The target was PaaI, a bacterial acyl-coenzyme A thioesterase, and the binder was a nanobody of 117 residues. The site was a patch of beta strands and neighbouring loops, with both hydrophobic and charged side chains.

Target sequence: MKDPFMAHLGFAVLHLAPGEAVVAGEVGEAHLNLHGTAHGGFLYALADSAFALASNSRGPAVALSCRMDYFRPLALGARVEARAKEVNLSRRTATYEVEVVAEGKKVALFIGTVFRLGGEAA

Starting nanobody: EVQLVESGGGLVQTGGSLRLSCTASGSLSSLFFTGWYRQVPGTQYELVAGIINGYLIIYEDSVKGRFTISRDNAKNTLYLQMNSLKPEDTGMYYCAGIRRPDLKDSWGQGTQVTVSS

In the starting complex, the nanobody's first binding loop, CDR1, placed F32 against target L64 and F115, and F33 against F115. From CDR3, I98 touched target R92 and F115, while D105 formed salt bridges with target R91 and R92. Framework residues Y37, Y45, L47 and W107 met the target's tail, from L117 to A121. All structures and outcomes here are computed predictions, untested in the lab.

## Mutant 1: positions 101 and 105

Changing P to L at position 101 and D to S at position 105 was predicted to be severely damaging. Binder P101 had only grazed the target, but D105 had paired with target R91 and R92. Serine has no charge to offer those arginines, which may explain why no reliable binding pose emerged.

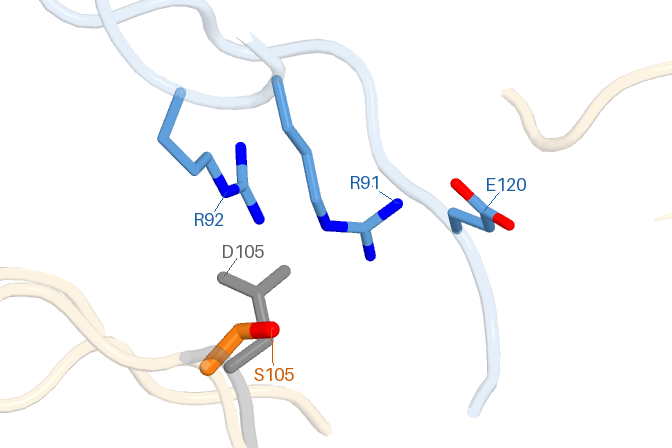
D to S at position 105, overlaid on the earlier pose, with the old side chain gray, the new one orange, and target R91, R92 and E120 blue. Only one of the repeated predictions is pictured each time, with dashes for its possible hydrogen bonds; some don't hold up in repeat predictions, and the text doesn't count them.

## Mutant 2: positions 101 and 105

P to L at position 101, now with D to N at position 105, gave a far poorer predicted binder. Asparagine is nearly aspartate's shape but cannot form salt bridges. The uncertain pose suggested that charge mattered, although the shared leucine could also have been responsible.

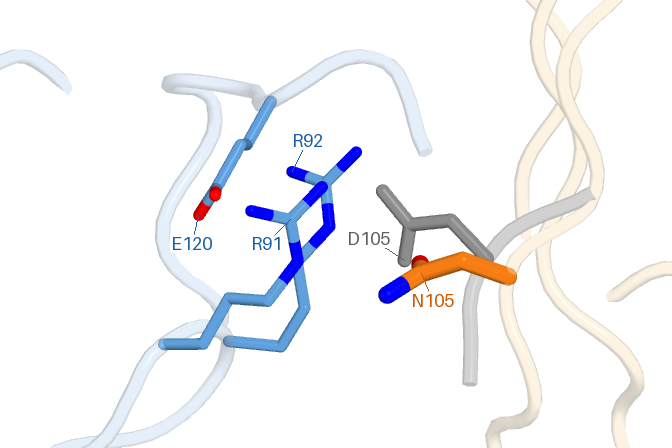
D to N at position 105, overlaid on the earlier pose near target R91, R92 and E120.

## Mutant 3: positions 32, 33, 52 and 105

Together, F to L at positions 32 and 33, I to E at position 52 and D to E at position 105 were predicted to be very damaging. The mutant could not be placed confidently. It kept the charge at 105, but removed two rings from target F115 and put an acid near hydrophobic target V62 and L117, both plausible costs.

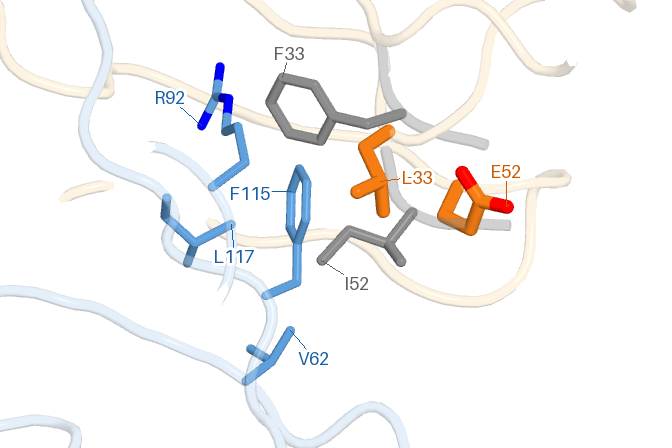
F to L at position 33 and I to E at position 52, overlaid on the earlier pose near target V62, F115 and L117.

## Mutant 4: positions 33 and 101

With F to Y at position 33 and P to S at position 101, the nanobody was a poorer predicted binder. Its F33 had rested on target F115, which P101 also brushed. Serine may have loosened CDR3, but without a dependable pose, the contacts could not settle the cause.

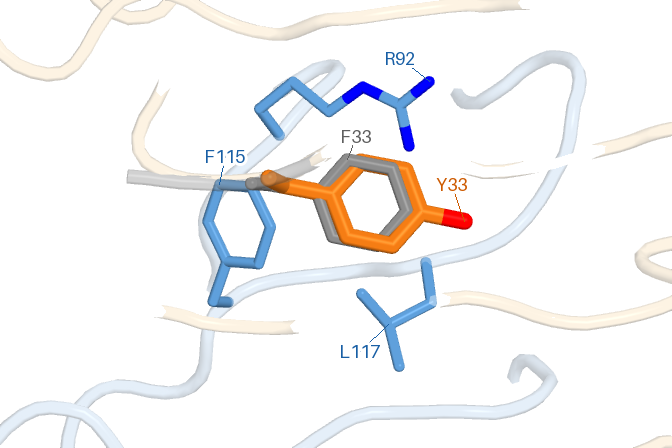
F to Y at position 33, with target R92, F115 and L117.

## Mutant 5: positions 101 and 105

P to I at position 101 plus D to W at position 105 was predicted to do heavy damage. A bulky, neutral ring replaced the acid that had engaged target R91 and R92, probably contributing to the loss of a well-defined complex.

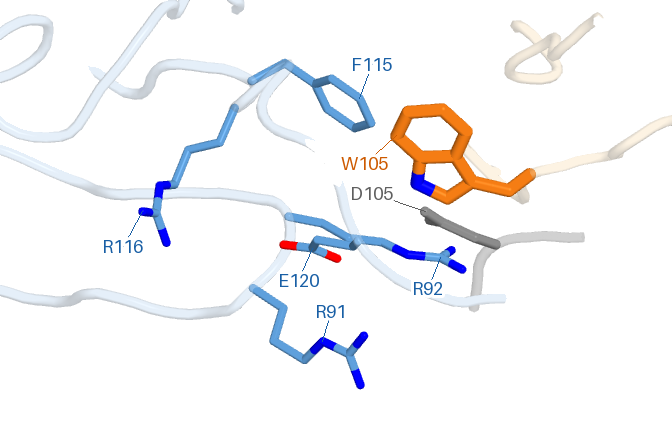
D to W at position 105, with target R91, R92 and F115.

## Mutant 6: positions 33 and 52

F to Y at position 33 and I to V at position 52 were predicted to be advantageous, and this mutant became the current lead. Binder Y33 kept the contact with target F115 and added L117. V52 settled against target V62, which isoleucine had only skimmed.

Binder L47, L56 and W107 gained contacts with target P60, V62 and A122, respectively, while I98 lost target R92. The smaller valine may have let the hydrophobic surfaces fit more closely, though neither edit was tested alone.

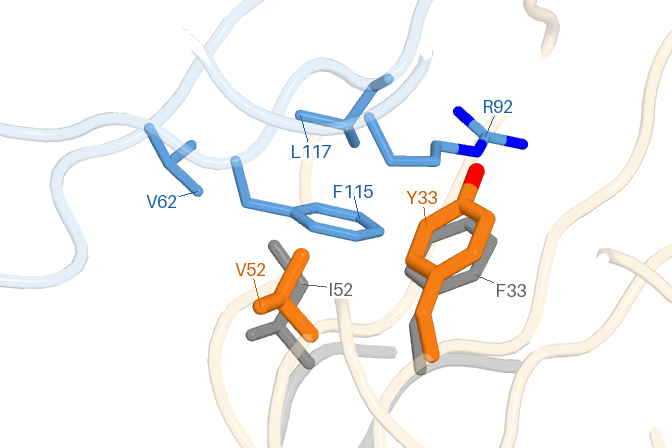
F to Y at position 33 and I to V at position 52, with target V62, F115 and L117.

## Mutant 7: positions 32, 52, 98 and 101

Combining F to Y at position 32, V to Y at position 52, I to T at position 98 and P to V at position 101 produced a much poorer predicted binder. In the current lead, these four residues covered target V62, L64 and F115. Added hydroxyl groups or crowding at 52 could explain why no convincing pose remained.

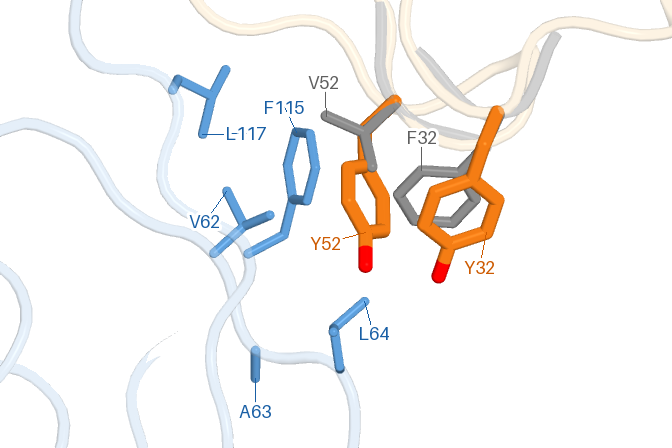
F to Y at position 32 and V to Y at position 52, overlaid on the earlier pose near target V62, L64 and F115.

## Mutant 8: positions 56 and 105

L to V at position 56 with D to L at position 105 was predicted to be highly damaging. Binder L56 had touched target V62, and D105 had bridged target R91 and R92. The new pose was unresolved, but leucine cannot pair with arginine, so suspicion again fell on the missing charge.

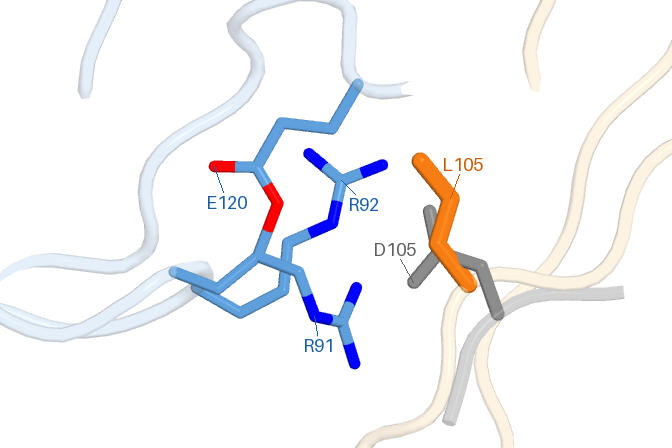
D to L at position 105, overlaid on the earlier pose near target R91, R92 and E120.

## Mutant 9: positions 32, 52, 58 and 101

This mutant carried F to L at position 32, V to Y at position 52, I to Q at position 58 and P to T at position 101, and was a far poorer predicted binder. Its placement was uncertain. Binder V52 and I58 had shared target V62, with I58 also reaching L117. A large tyrosine and a polar glutamine may both have suited that greasy surface badly.

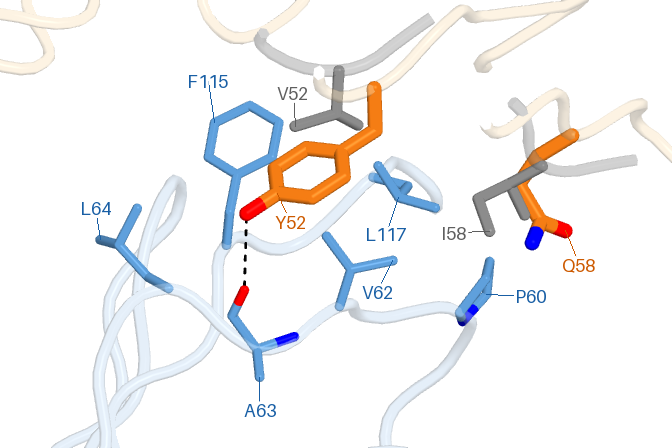
V to Y at position 52 and I to Q at position 58, with target P60, V62 and L117.

## Mutant 10: positions 98 and 101

I to V at position 98 and P to E at position 101 made a better predicted binder, which took over as the current lead. Binder V98 touched target R92 as well as F115. E101 gave up proline's contacts with target L64 and F115 and found no steady partner, while binder Y37 stopped packing against target L117.

These contacts did not readily explain the gain. A negative charge near the target's arginines may have helped, as might a change in loop flexibility.

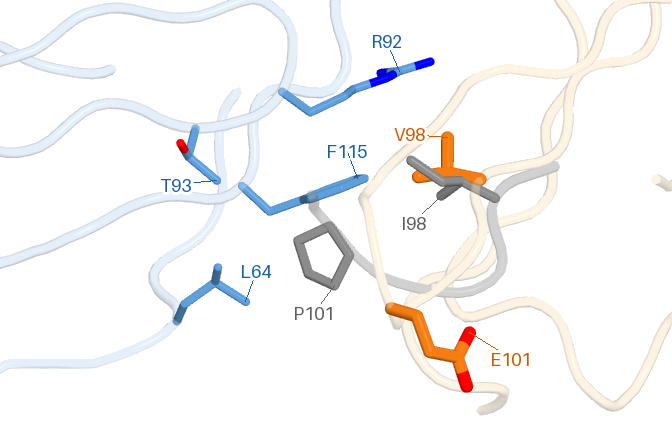
I to V at position 98 and P to E at position 101, with target L64, R92 and F115.

## Mutant 11: positions 32, 33, 58 and 103

F to V at position 32, Y to Q at position 33, I to R at position 58 and L to R at position 103 were predicted to be severely damaging. No trustworthy pose emerged. Both rings on target F115 were gone, and the new arginines risked placing charge against target V62 and L117 and repelling target R92.

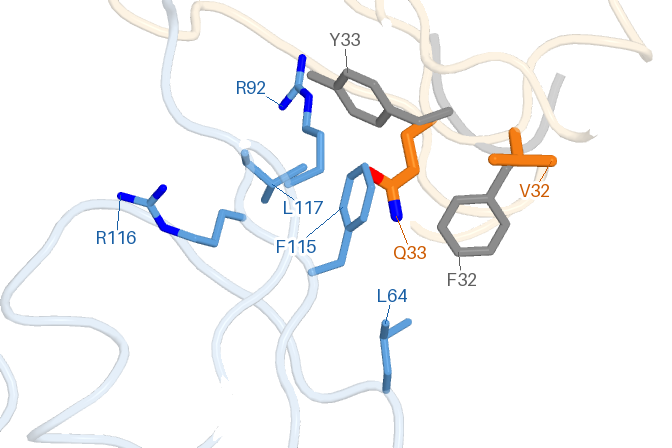
Y to Q at position 33 and F to V at position 32, overlaid on the earlier pose near target L64, F115 and L117.

## Mutant 12: positions 33 and 98

After Y to W at position 33 and V to E at position 98, the nanobody was a much poorer predicted binder. Both original residues had leaned on target F115. Tryptophan may have been too large there, or glutamate too costly to bury, but the modelled complex was too uncertain to tell.

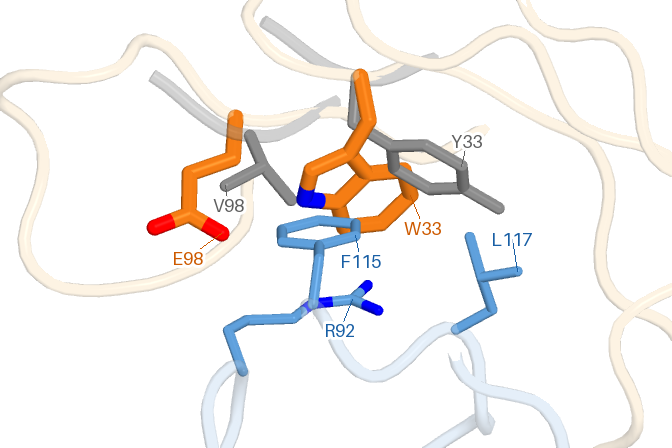
Y to W at position 33 and V to E at position 98, overlaid on the earlier pose near target R92, F115 and L117.

## Mutant 13: positions 32 and 103

Pairing F to V at position 32 with L to Y at position 103 was predicted to be damaging. Binder V32 held target F115 but no longer reached L64. Y103 lay against target R92 and T93, which leucine had only brushed, so closer contact at one position did not ensure a better design.

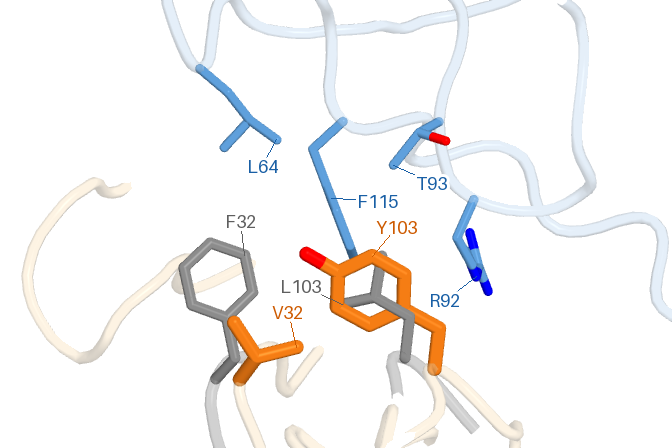
L to Y at position 103 and F to V at position 32, with target L64, R92, T93 and F115.

## Mutant 14: positions 32 and 33

F to I at position 32 and Y to P at position 33 yielded a far poorer predicted binder. The two rings had spanned target L64, F115 and L117, and the mutant had no clear pose. Proline also removes a backbone hydrogen bond donor and may have distorted CDR1.

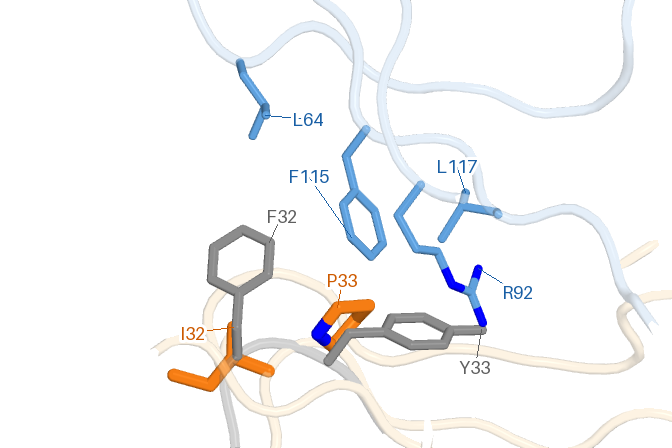
Y to P at position 33 and F to I at position 32, overlaid on the earlier pose near target L64, F115 and L117.

## Mutant 15: positions 33 and 105

Y to W at position 33 alongside D to N at position 105 was predicted to be very damaging. These edits enlarged the ring beside target F115 and L117 and neutralized the partner of target R91 and R92. Either could have unsettled the pose, and each had already appeared in a much poorer predicted binder.

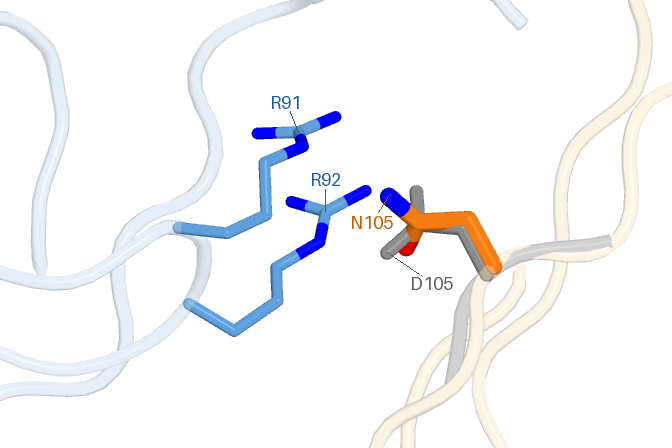
D to N at position 105, overlaid on the earlier pose near target R91 and R92.

## Mutant 16: positions 32 and 58

F to L at position 32 and I to V at position 58 were predicted to be tolerated, leaving the current lead in place. Binder L32 kept target F115 but lost L64, and V58 kept target L117 but lost V62. Smaller hydrophobic side chains apparently preserved enough of the packing.

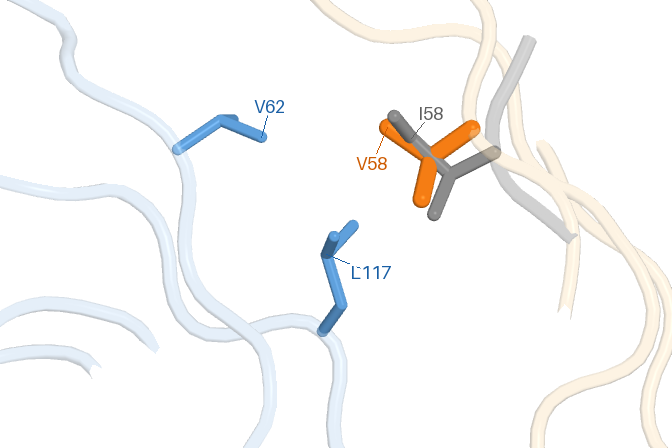
I to V at position 58, with target V62 and L117.

## Mutant 17: positions 32 and 58

With F to W at position 32 and I to Y at position 58, predicted binding was about unchanged, and the current lead stayed. Binder W32 covered target L64 and F115 as phenylalanine had, while Y58 kept target L117 and traded V62 for P60. Binder V52 gained target L117, but L47 lost target P60 and V98 lost target R92, so the changes may have cancelled out.

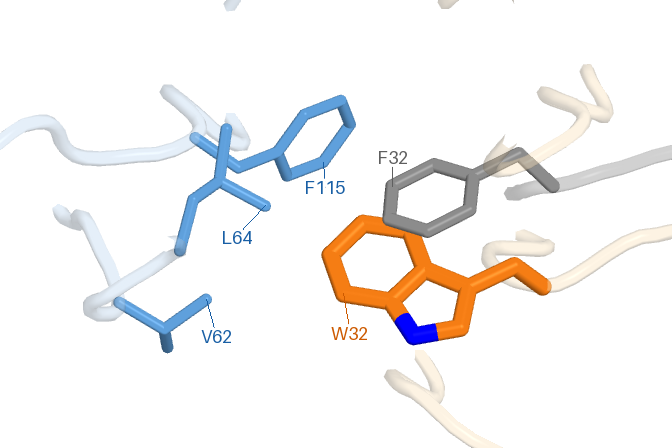
F to W at position 32, with target V62, L64 and F115.

## Mutant 18: positions 32, 53, 55 and 58

F to W at position 32, N to D at position 53, Y to V at position 55 and I to Y at position 58 were predicted to be advantageous, and all four were kept. Binder W32 now reached target V62 as well as L64 and F115, and Y58 met target P60 and L117. Binder R100 gained a hydrogen bond to the backbone of target L64, while other contacts shifted, including the loss of binder L56 from target V62.

Only the edits at 53 and 55 separated this mutant from the previous one. Neither position touched the target steadily before or after, so their joint effect was probably indirect, perhaps through the shape of CDR2.

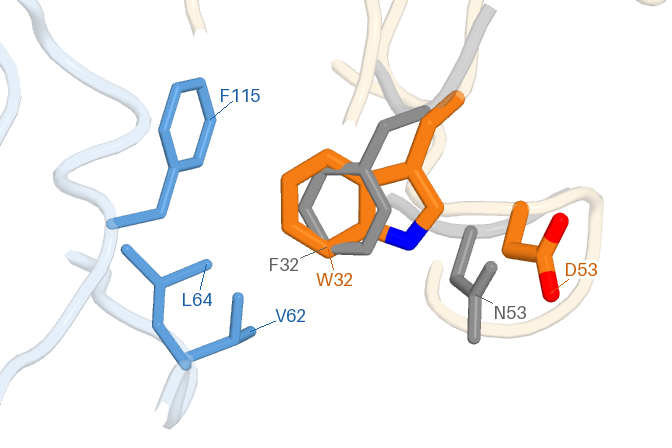
F to W at position 32 and N to D at position 53, with the old binder overlaid on the new pose near target V62, L64 and F115.

## What the target wants

Mutant 18 was the best design overall, carrying forward the edits of mutants 6 and 10. It was a far better predicted binder than the start, with an interface modelled at moderate confidence.

Final sequence: EVQLVESGGGLVQTGGSLRLSCTASGSLSSLWYTGWYRQVPGTQYELVAGIVDGVLIYYEDSVKGRFTISRDNAKNTLYLQMNSLKPEDTGMYYCAGVRREDLKDSWGQGTQVTVSS

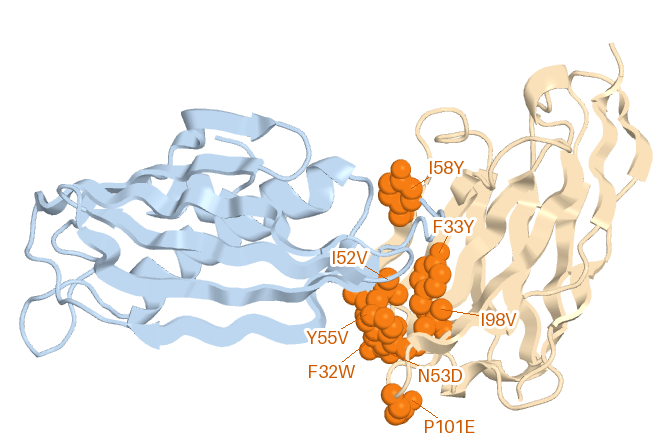
The final complex, with the target pale blue, the binder pale orange and side chains that differ from the start as orange spheres.

The predictions favor hydrophobic cover over target V62, L64, F115 and L117. On the binder, that meant aromatic W32 and Y33, compact valines at 52 and 98, and Y58, supported by framework Y37 and L47. Positions 32 and 58 accepted several sizes of hydrophobic side chain, and 101 needed no steady contact.

They also favor aspartate at binder position 105, facing target R91 and R92. Every mutant that replaced it, even with glutamate, was a far poorer predicted binder. Because edits always came in groups, individual blame is uncertain, but the predictions argue for keeping that aspartate and avoiding tryptophan or nonaromatic residues at 33, tyrosine or glutamate at 52, and strongly polar or charged side chains at 58 and 98.